# Stepwise replacements in a nanobody against a glycosyltransferase family 2 protein

The target is a glycosyltransferase family 2 protein from Roseobacteraceae, or possibly one domain of it.

Target sequence: MNWGLSATILAPAADILRFAAYHIELGAHRLYIYLDDDNPAAFNPLKDHPKVRVQTCDAAHWKKLGGRRPVKHQARQTMNATHAYHRRAEVDWLIHMDADEFTWMPTSSLCRT

Starting nanobody (VHH), numbered sequentially along the chain: QVQLVESGGGLVQAGGSLRLSCAASGRTSSIYTFGWFRQAQGKEREFVATIFVLFSAPYYTNSVKGRFTISRDDATNTVYLQMNSLKPEDTAIYYCAAALSTKYGGYDDPESYDYWGQGTQVTVSS

Predicted starting complex, target first:
């Protein structure tokens, strides 16, 4: 049973790469990463990985999906998740993830002396 | 356990080049990133460069961009720091560091790294 995730991400490239590595280590079959800005430092390493499908959400991207870039972040997430869902043939299950949910604290900070 | 051993430090004239090596041994398959840090006399340890293993993606502190190149050889589990156009302000003890897979933390924060080498001295004379 293969699973994948989709995420629309506006973050420093190193954080995006950590996010991708974490989910590949967990066994994700495909990552559909939508870069919410022009971020070649993230795009270039991600585009070469066989488990990653990365796109830059530029003006051409939004024109293809419905006209122009939505102002609200949640609307951008929803449109990109729908786009990724139509590619679900590569996986049996697709999880839409808000990248903000990934920035968790280490368990040790919850178990302070 | 992971052991890191640096080599390649020494004395070099300003404008010269030096290549540092960091040989990793032990349970290296869990390493998510390798980093190079440096500590000049009387200063805090500072970030120099990192390489994300899975993506072979390098990142640098601004003062070394274009002059230093981090790379990794999978076959030998060795990380390199090629340092070109060296300046007296590059003089420091250089440390190799490794962080385990996907552990939370900033790549430029020494506290995010689990294993450290002993350091190798780089001295750049004017």
């Amino acid at each position: 049973m293969n699973w994948g995730l989709s995420a629309t991400i506006l973050a420093p490239a190193a954080d995006i790469l950590r996010f991708a590595a974490y989910h590949i280590e967990l066994g994700a079959h495909r990552l559909y990463i939508y870069l919410d800005d022009d971020n070649p430092a993230a795009f270039n390493p991600l585009k070469d990985h066989p488990k990653v499908r990365v796109q830059t959400c530029d003006a051409a991207h939004w024109k293809k999906l419905g006209g122009r870039r939505p102002v609200k972040h949640q609307a951008r997430q929803t449109m990109n998740a729908t786009h990724a869902y139509h590619r679900r043939a590569e996986v049996d299950w697709l999880i839409h993830m808000d990248a903000d949910e990934f920035t968790w604290m280490p368990t040790s900070s919850l178990c302070r002396t | 356990q992971v052991q890191l051993v640096e080599s390649g430090g020494g004395l070099v004239q300003a404008g010269g080049s030096l290549r540092l090596s960091c040989a990793a041994s032990g349970r290296t398959s869990s390493i998510y990133t390798f980093g190079w840090f440096r500590q000049a006399q009387g200063k805090e340890r500072e970030f120099v460069a990192t390489i994300f293993v899975l993506f072979s993606a390098p990142y640098y502190t601004n003062s070394v961009k274009g002059r230093f190149t981090i790379s990794r050889d999978d076959a030998t589990n060795t990380v390199y720091l090629q340092m070109n156009s060296l300046k007296p302000e590059d003089t420091a003890i250089y440390y190799c560091a490794a962080a385990l897979s996907t552990k939370y933390g900033g790549y430029d924060d020494p506290e995010s790294y689990d294993y450290w080498g002993q350091g190798t001295q780089v001295t750049v004379s004017s």

All structures and effects on binding described here come from computation, not from experiment.

## Step 1. F52I

F52I gives a better predicted binder than the starting design. In CDR2, F52 lies against A14 and L17 of a target helix, and I52 keeps these contacts while also reaching R18. The pose shifts: the backbone of binder Y107 gains a hydrogen bond to target D15, and binder A57 leaves target P45. The compact, branched side chain may let the nanobody settle more favorably against the helix. F52I is retained, and this design becomes the parent, the best so far and the basis for the next replacement.

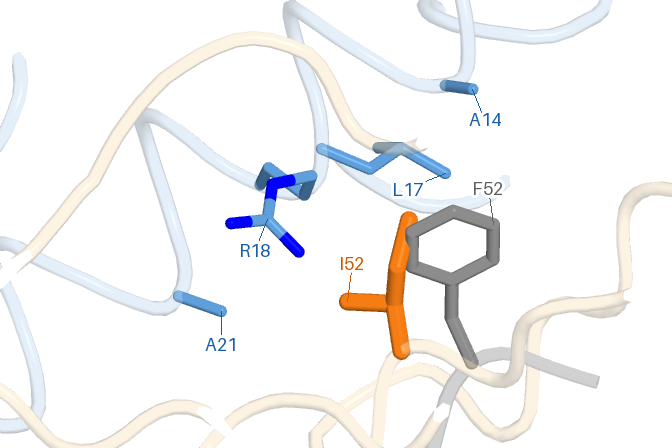
F52I beside target A14, L17, R18 and A21, with the old side chain in gray, the new one in orange and target residues in blue. Throughout, dashed lines are the polar contacts of just the one model drawn; only those that persist from model to model count as bonds in the text.

## Step 2. I52L

If we introduce I52L, predicted binding is much looser. The parent's I52 rests on target A14, L17 and R18, whereas the leucine variant cannot be placed reliably on the target. The two residues match in size and are both hydrophobic, so shape is the likely difference: isoleucine branches next to the backbone, leucine one carbon further out. I52 stays.

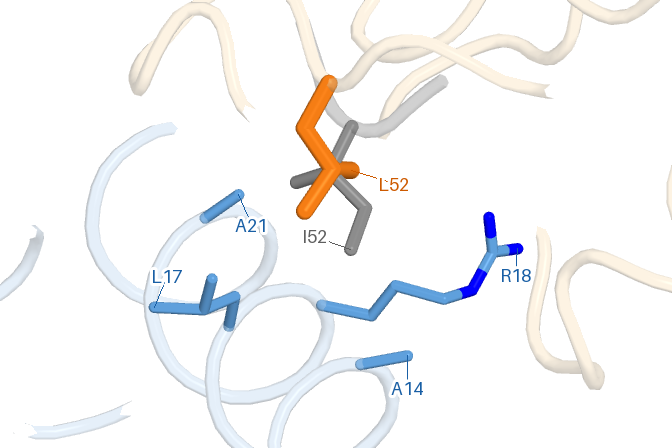
I52L with target A14, L17, R18 and A21.

## Step 3. S30G

With S30G, predicted binding comes out about equal to the parent's. Position 30 in CDR1 only grazes target E25, whether it holds serine or glycine. The serine hydroxyl therefore appears to contribute little, and the parent is unchanged.

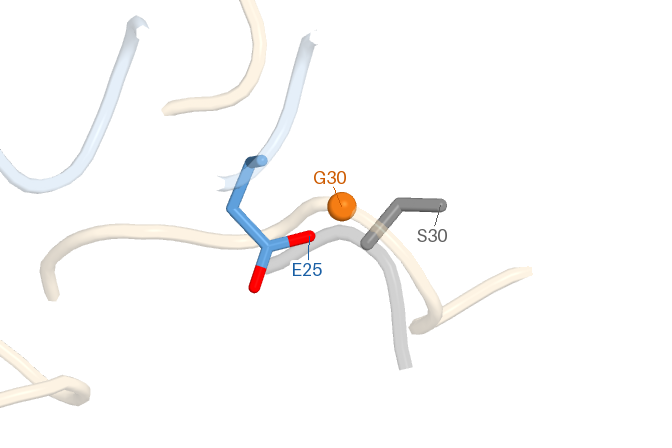
S30G near target E25.

## Step 4. S112D

S112D yields a far worse predicted binder. S112 in CDR3 has only marginal contact with target R18, and with aspartate the model finds no dependable binding arrangement. A carboxylate near an arginine might seem favorable, and the slight original contact does not explain so large a loss. The replacement is dropped.

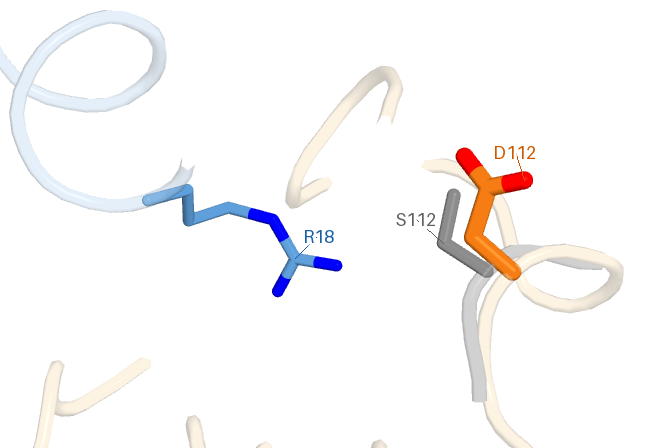
S112D near target R18, with the variant laid onto the parent's pose.

## Step 5. S101G

If we introduce S101G, predicted binding holds steady. This CDR3 residue forms a hydrogen bond to target Y22 through its backbone, which glycine does equally well without a side chain. The backbone of binder S112 also gains a hydrogen bond to target R18, with no evident net benefit. The parent keeps S101.

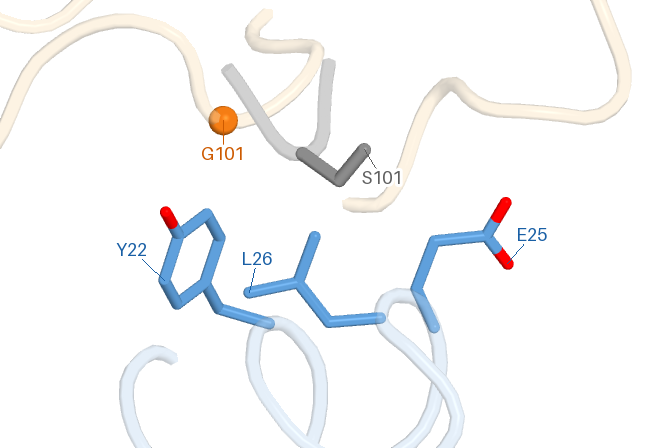
S101G with target Y22, E25 and L26.

## Step 6. Y107S

With Y107S, computed binding is about level with the parent's. In CDR3, Y107 sits against target A14, D15 and R18, and its backbone bonds to D15. Serine preserves the backbone bond and trades the packing for side-chain hydrogen bonds to D15 and R18, while the backbone of binder S112 gains one to R18. The new polar contacts plausibly offset the missing ring. Y107S is not carried forward.

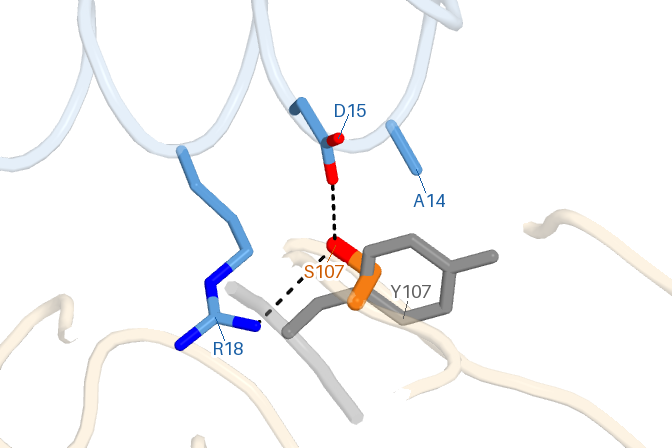
Y107S with target A14, D15 and R18.

## Step 7. I52E

I52E makes a much worse binder in the prediction. In place of the parent's contacts from I52 to target A14, L17 and R18, there is no reliable pose at all. Although R18 could offer a countercharge, A14 and L17 are nonpolar, and burying a carboxylate against them is probably costly. Isoleucine remains the most favorable of the residues tried here.

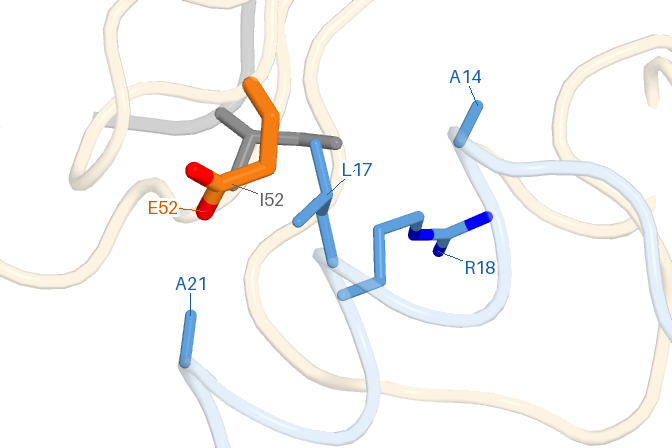
I52E with target A14, L17, R18 and A21.

## Step 8. Y32I/F55P

If we introduce Y32I/F55P, the model predicts much looser binding. In the parent, Y32 in CDR1 lies on target R18, A21 and Y22, and F55 in CDR2 covers a largely nonpolar patch of L17, A20, A21, P45, L46 and H49. The variant has no well-defined placement. Proline offers far less surface than phenylalanine and restricts the backbone, which makes F55P a plausible cause, but the two effects cannot be separated. Neither replacement is kept.

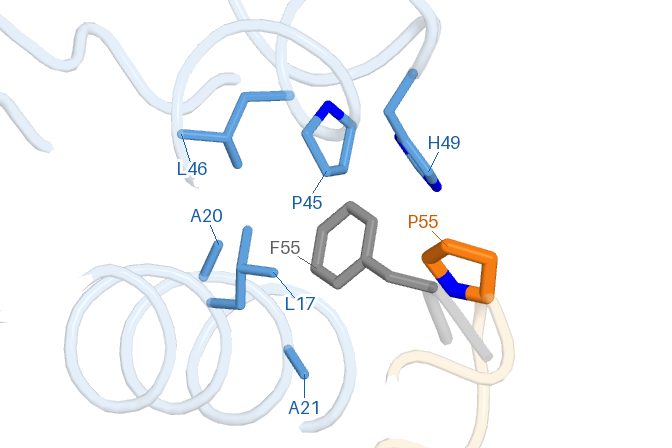
F55P with target L17, A20, A21, P45, L46 and H49, the variant laid onto the parent's pose.

## Step 9. T33Y

With T33Y, predicted binding comes out far weaker than for the parent. T33 in CDR1 both touches target R18 and forms a hydrogen bond to it, while the tyrosine variant does not dock convincingly. Tyrosine also carries a hydroxyl, but at the end of a large ring that may not fit the space threonine occupies. T33 is retained.

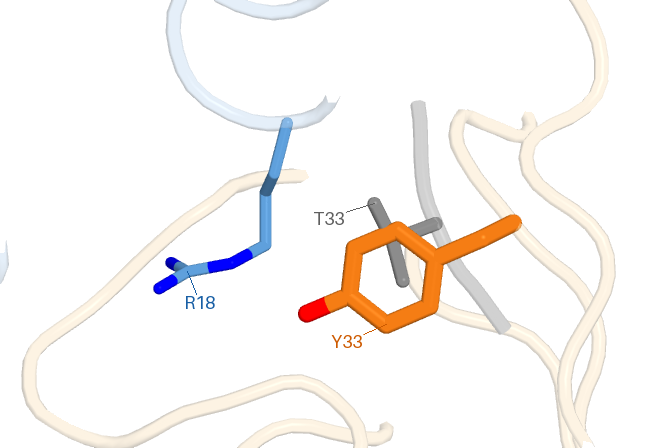
T33Y beside target R18.

## Step 10. Y59H/S112Y

Y59H/S112Y produces a far worse predicted binder. The parent's Y59, in CDR2, rests on target A13, A14 and L17, and its S112 just brushes target R18. No trustworthy complex emerges for the variant. Histidine may be too small and polar for that nonpolar surface, or tyrosine too bulky at 112, and the step does not distinguish these possibilities. The parent stands.

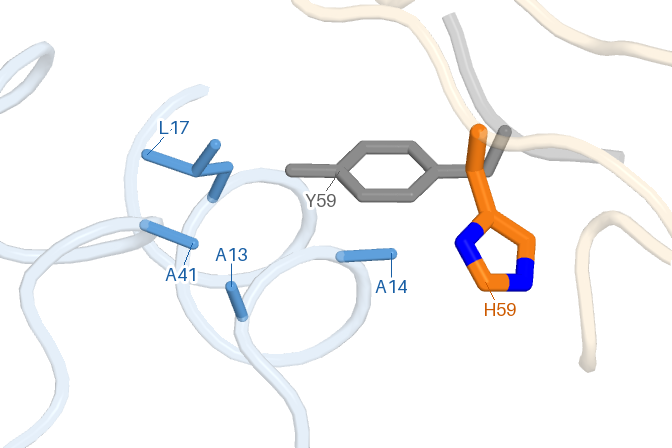
Y59H with target A13, A14, L17 and A41.

## Step 11. L100R/K103P

If we introduce L100R/K103P, predicted binding tightens. Neither L100 nor K103, both in CDR3, has a persistent target contact in the parent. Afterwards R100 lightly touches target Y22, and P103 lies against target R18 and Y22. Proline supplies a nonpolar ring and may stiffen the loop, and losing the lysine removes a positive charge near R18. These are inferences, and the gain belongs to the pair because neither replacement is tested alone. Both enter the new parent.

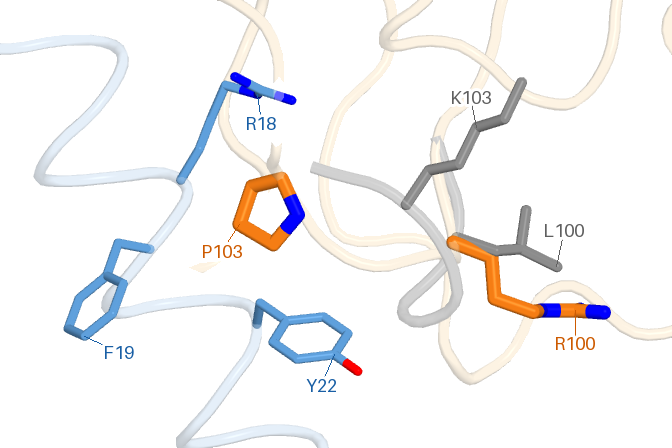
K103P and L100R with target R18, F19 and Y22, the earlier binder laid onto the new pose.

## Step 12. S29E/Y32W

With S29E/Y32W, modelled binding is weaker than for the parent. Position 29 in CDR1 skims target E25 before and after. Y32 contacts target R18, A21 and Y22, but W32 retains only R18. Binder T33 and P103 lose their packing against R18, while P103 reaches target W104 and the backbone of binder T102 bonds to R18.

The larger indole may sit poorly on the helix, and E29 brings a like charge near target E25, so either replacement could contribute. Both are discarded.

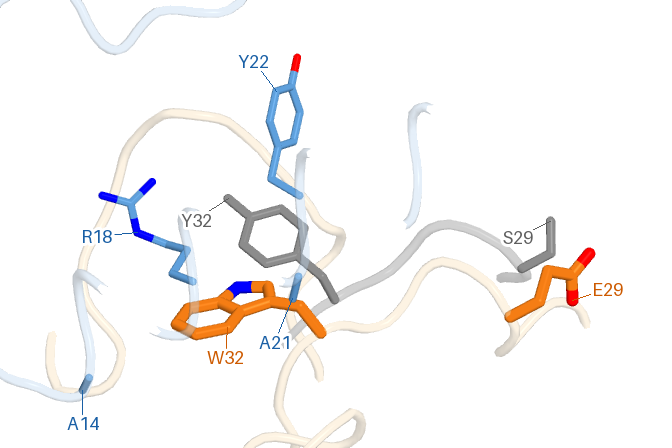
Y32W and S29E with target A14, R18, A21 and Y22.

## Step 13. T33E

T33E gives a worse predicted binder. In the current parent T33 rests against target R18, and glutamate keeps that contact and adds a salt bridge, so the contacts alone do not explain the decline. The cost of desolvating the carboxylate may exceed what the bridge returns. Together with T33Y, this suggests a preference for a small, neutral residue, and T33 stays.

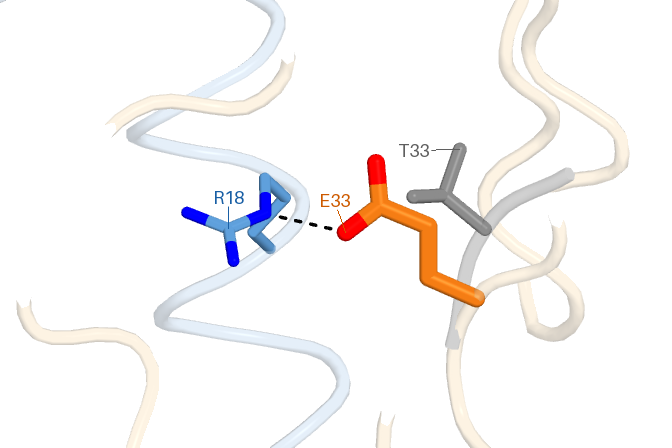
T33E beside target R18.

## Step 14. S112R

If we introduce S112R, binding is expected to loosen. The faint contact between position 112 and target R18 disappears, and binder P103 also loses its packing against R18. Repulsion between the arginines is possible, but aspartate also fares poorly here, so the sign of the charge cannot be the whole explanation. A small, uncharged side chain may simply suit this part of CDR3. The parent keeps S112.

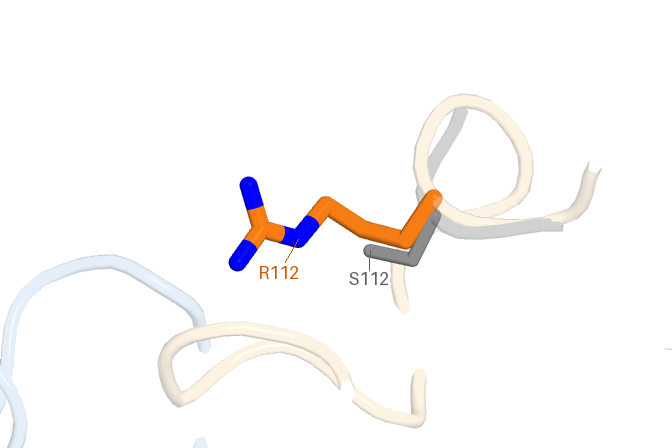
S112R, with the parent laid onto the new pose and no target residue close enough to be drawn.

## Step 15. S30Q

With S30Q, predicted binding comes out roughly equal to the parent's. Serine has only a glancing contact with target E25, and glutamine has no lasting contact with the target. As with glycine, the result suggests a peripheral position that tolerates different side chains. S30Q is not adopted.

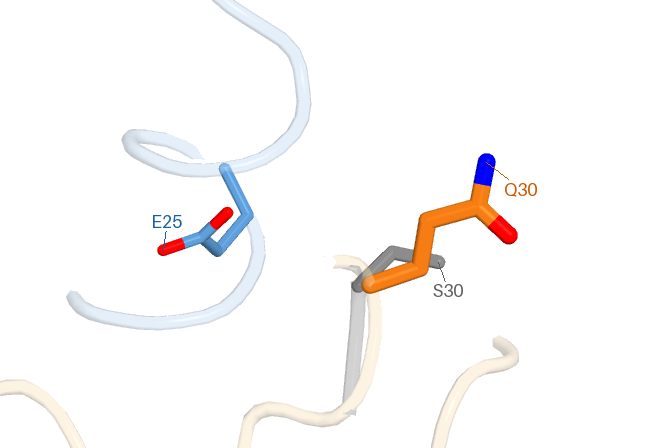
S30Q near target E25.

## Step 16. S30N/L54R

S30N/L54R results in a much worse predicted binder. In the parent, S30 is at the fringe near target E25, while L54 in CDR2 nestles against target A21, I24 and H49. The variant's position on the target is unresolved. Because position 30 tolerates glycine and glutamine, suspicion falls on L54R, which puts a long, charged side chain on a mostly nonpolar surface, although it is not tested alone. The pair is rejected.

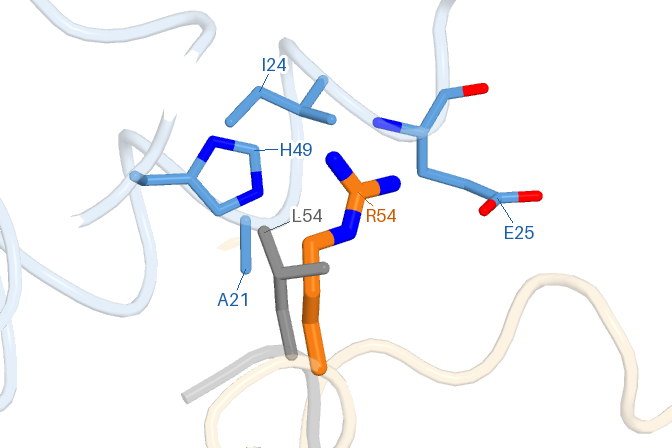
L54R with target A21, I24, E25 and H49, the variant laid onto the parent's pose.

## Step 17. G106P

If we introduce G106P, predicted binding stays essentially steady. G106 in CDR3 lies at the edge of target D15 and R18, and proline keeps only the slight contact with D15. Binder T33 and P103 lose their packing against R18 without a clear penalty. The loop apparently accommodates proline but gains nothing from it, so G106 remains.

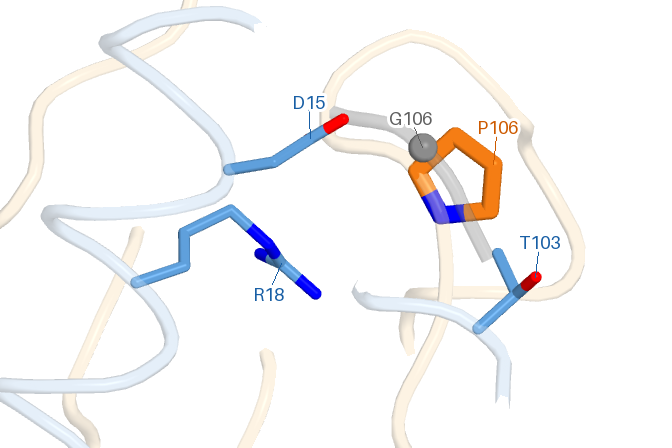
G106P with target D15, R18 and T103.

## Step 18. Y107Q

With Y107Q, computed binding comes out weaker than for the parent. Here Y107 lies on target A14 and makes a backbone hydrogen bond to D15, whereas Q107 loses both and merely grazes R18. The pose shifts. Binder Y32 moves from target R18 and Y22 to E25, and binder T33 leaves R18, while binder F55 reaches target I24 and the backbone of binder T102 bonds to E25.

Serine, tolerated in an earlier parent, preserves the bond to D15. That attachment may therefore matter more than the aromatic ring. Y107 is kept.

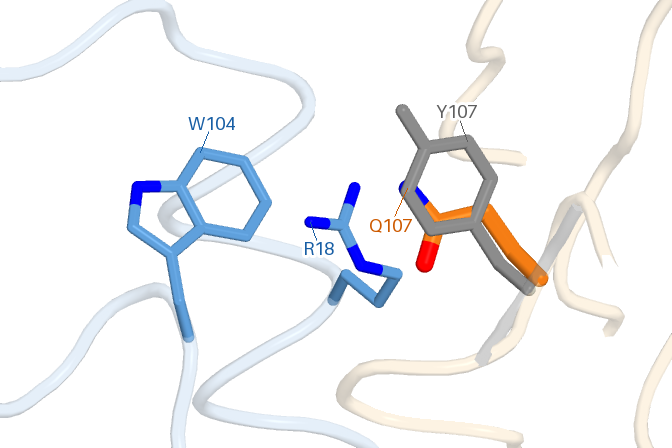
Y107Q with target R18 and W104, the parent laid onto the new pose.

## Step 19. Y32L

Y32L gives a better predicted binder. Y32 contacts target R18, A21 and Y22, while L32 keeps A21 and Y22 and exchanges R18 for E25. Binder T33 and I52 also lose their packing against R18, and binder Y59 regains a hydrogen bond to the backbone of target A41 that was present in the starting design. The smaller aliphatic side chain may fit more closely around A21 and allow neighboring loops to adjust. Y32L is carried forward.

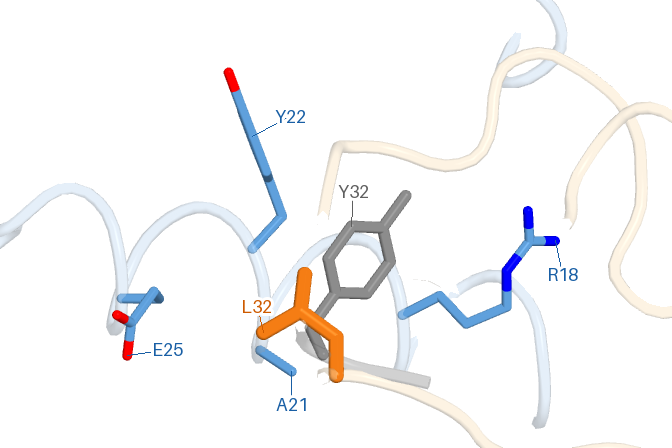
Y32L with target R18, A21, Y22 and E25.

## The final design

The best design combines Y32L/F52I/L100R/K103P. It is predicted to bind far better than the starting nanobody, with moderate confidence in the modelled interface.

Final sequence: QVQLVESGGGLVQAGGSLRLSCAASGRTSSILTFGWFRQAQGKEREFVATIIVLFSAPYYTNSVKGRFTISRDDATNTVYLQMNSLKPEDTAIYYCAAARSTPYGGYDDPESYDYWGQGTQVTVSS

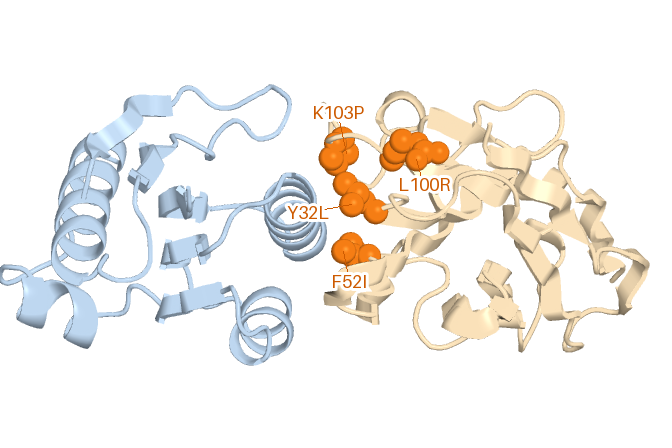
The final complex, with the target in pale blue, the binder in pale orange and the side chains that differ from the start as orange spheres.

## What the target wants from a binder

The predictions favor hydrophobic side chains of the right shape along the target's helical surface. In CDR2, I52 covers target A14 and L17, and L54 covers A21, I24 and H49. Binder F55 spans target L17, A20, A21, P45, L46 and H49, while binder Y59 rests on A13, A14 and L17 and bonds to the backbone of A41. Isoleucine is preferred at 52 over phenylalanine, leucine and glutamate. Support for L54, F55 and Y59 is less direct, since each is replaced only as part of a pair. In CDR1, leucine at 32 is favored over tyrosine against target A21, Y22 and E25.

The charged target residues are met largely by the CDR3 backbone. In the final model, binder P103, G105 and G106 form backbone hydrogen bonds to target R18. Binder Y107 does the same with D15 and lies against P12, A14 and D15, although serine is tolerated at this position in an earlier parent. Binder T102 adds packing with target Y22, and binder Y104 with target T103 and M105. Proline at binder position 103 is favored together with arginine at 100.

The predictions favor keeping binder positions 33 and 112 small and neutral, while 30, 101 and 106 tolerate the single replacements tried without gain. They argue against charge on the nonpolar patch, a bulky ring at 33 and glutamine at 107. They also argue against adding acidic residues simply to pair with target R18: the replacements to an acid at binder positions 33, 52 and 112 all weaken predicted binding, even when a salt bridge forms.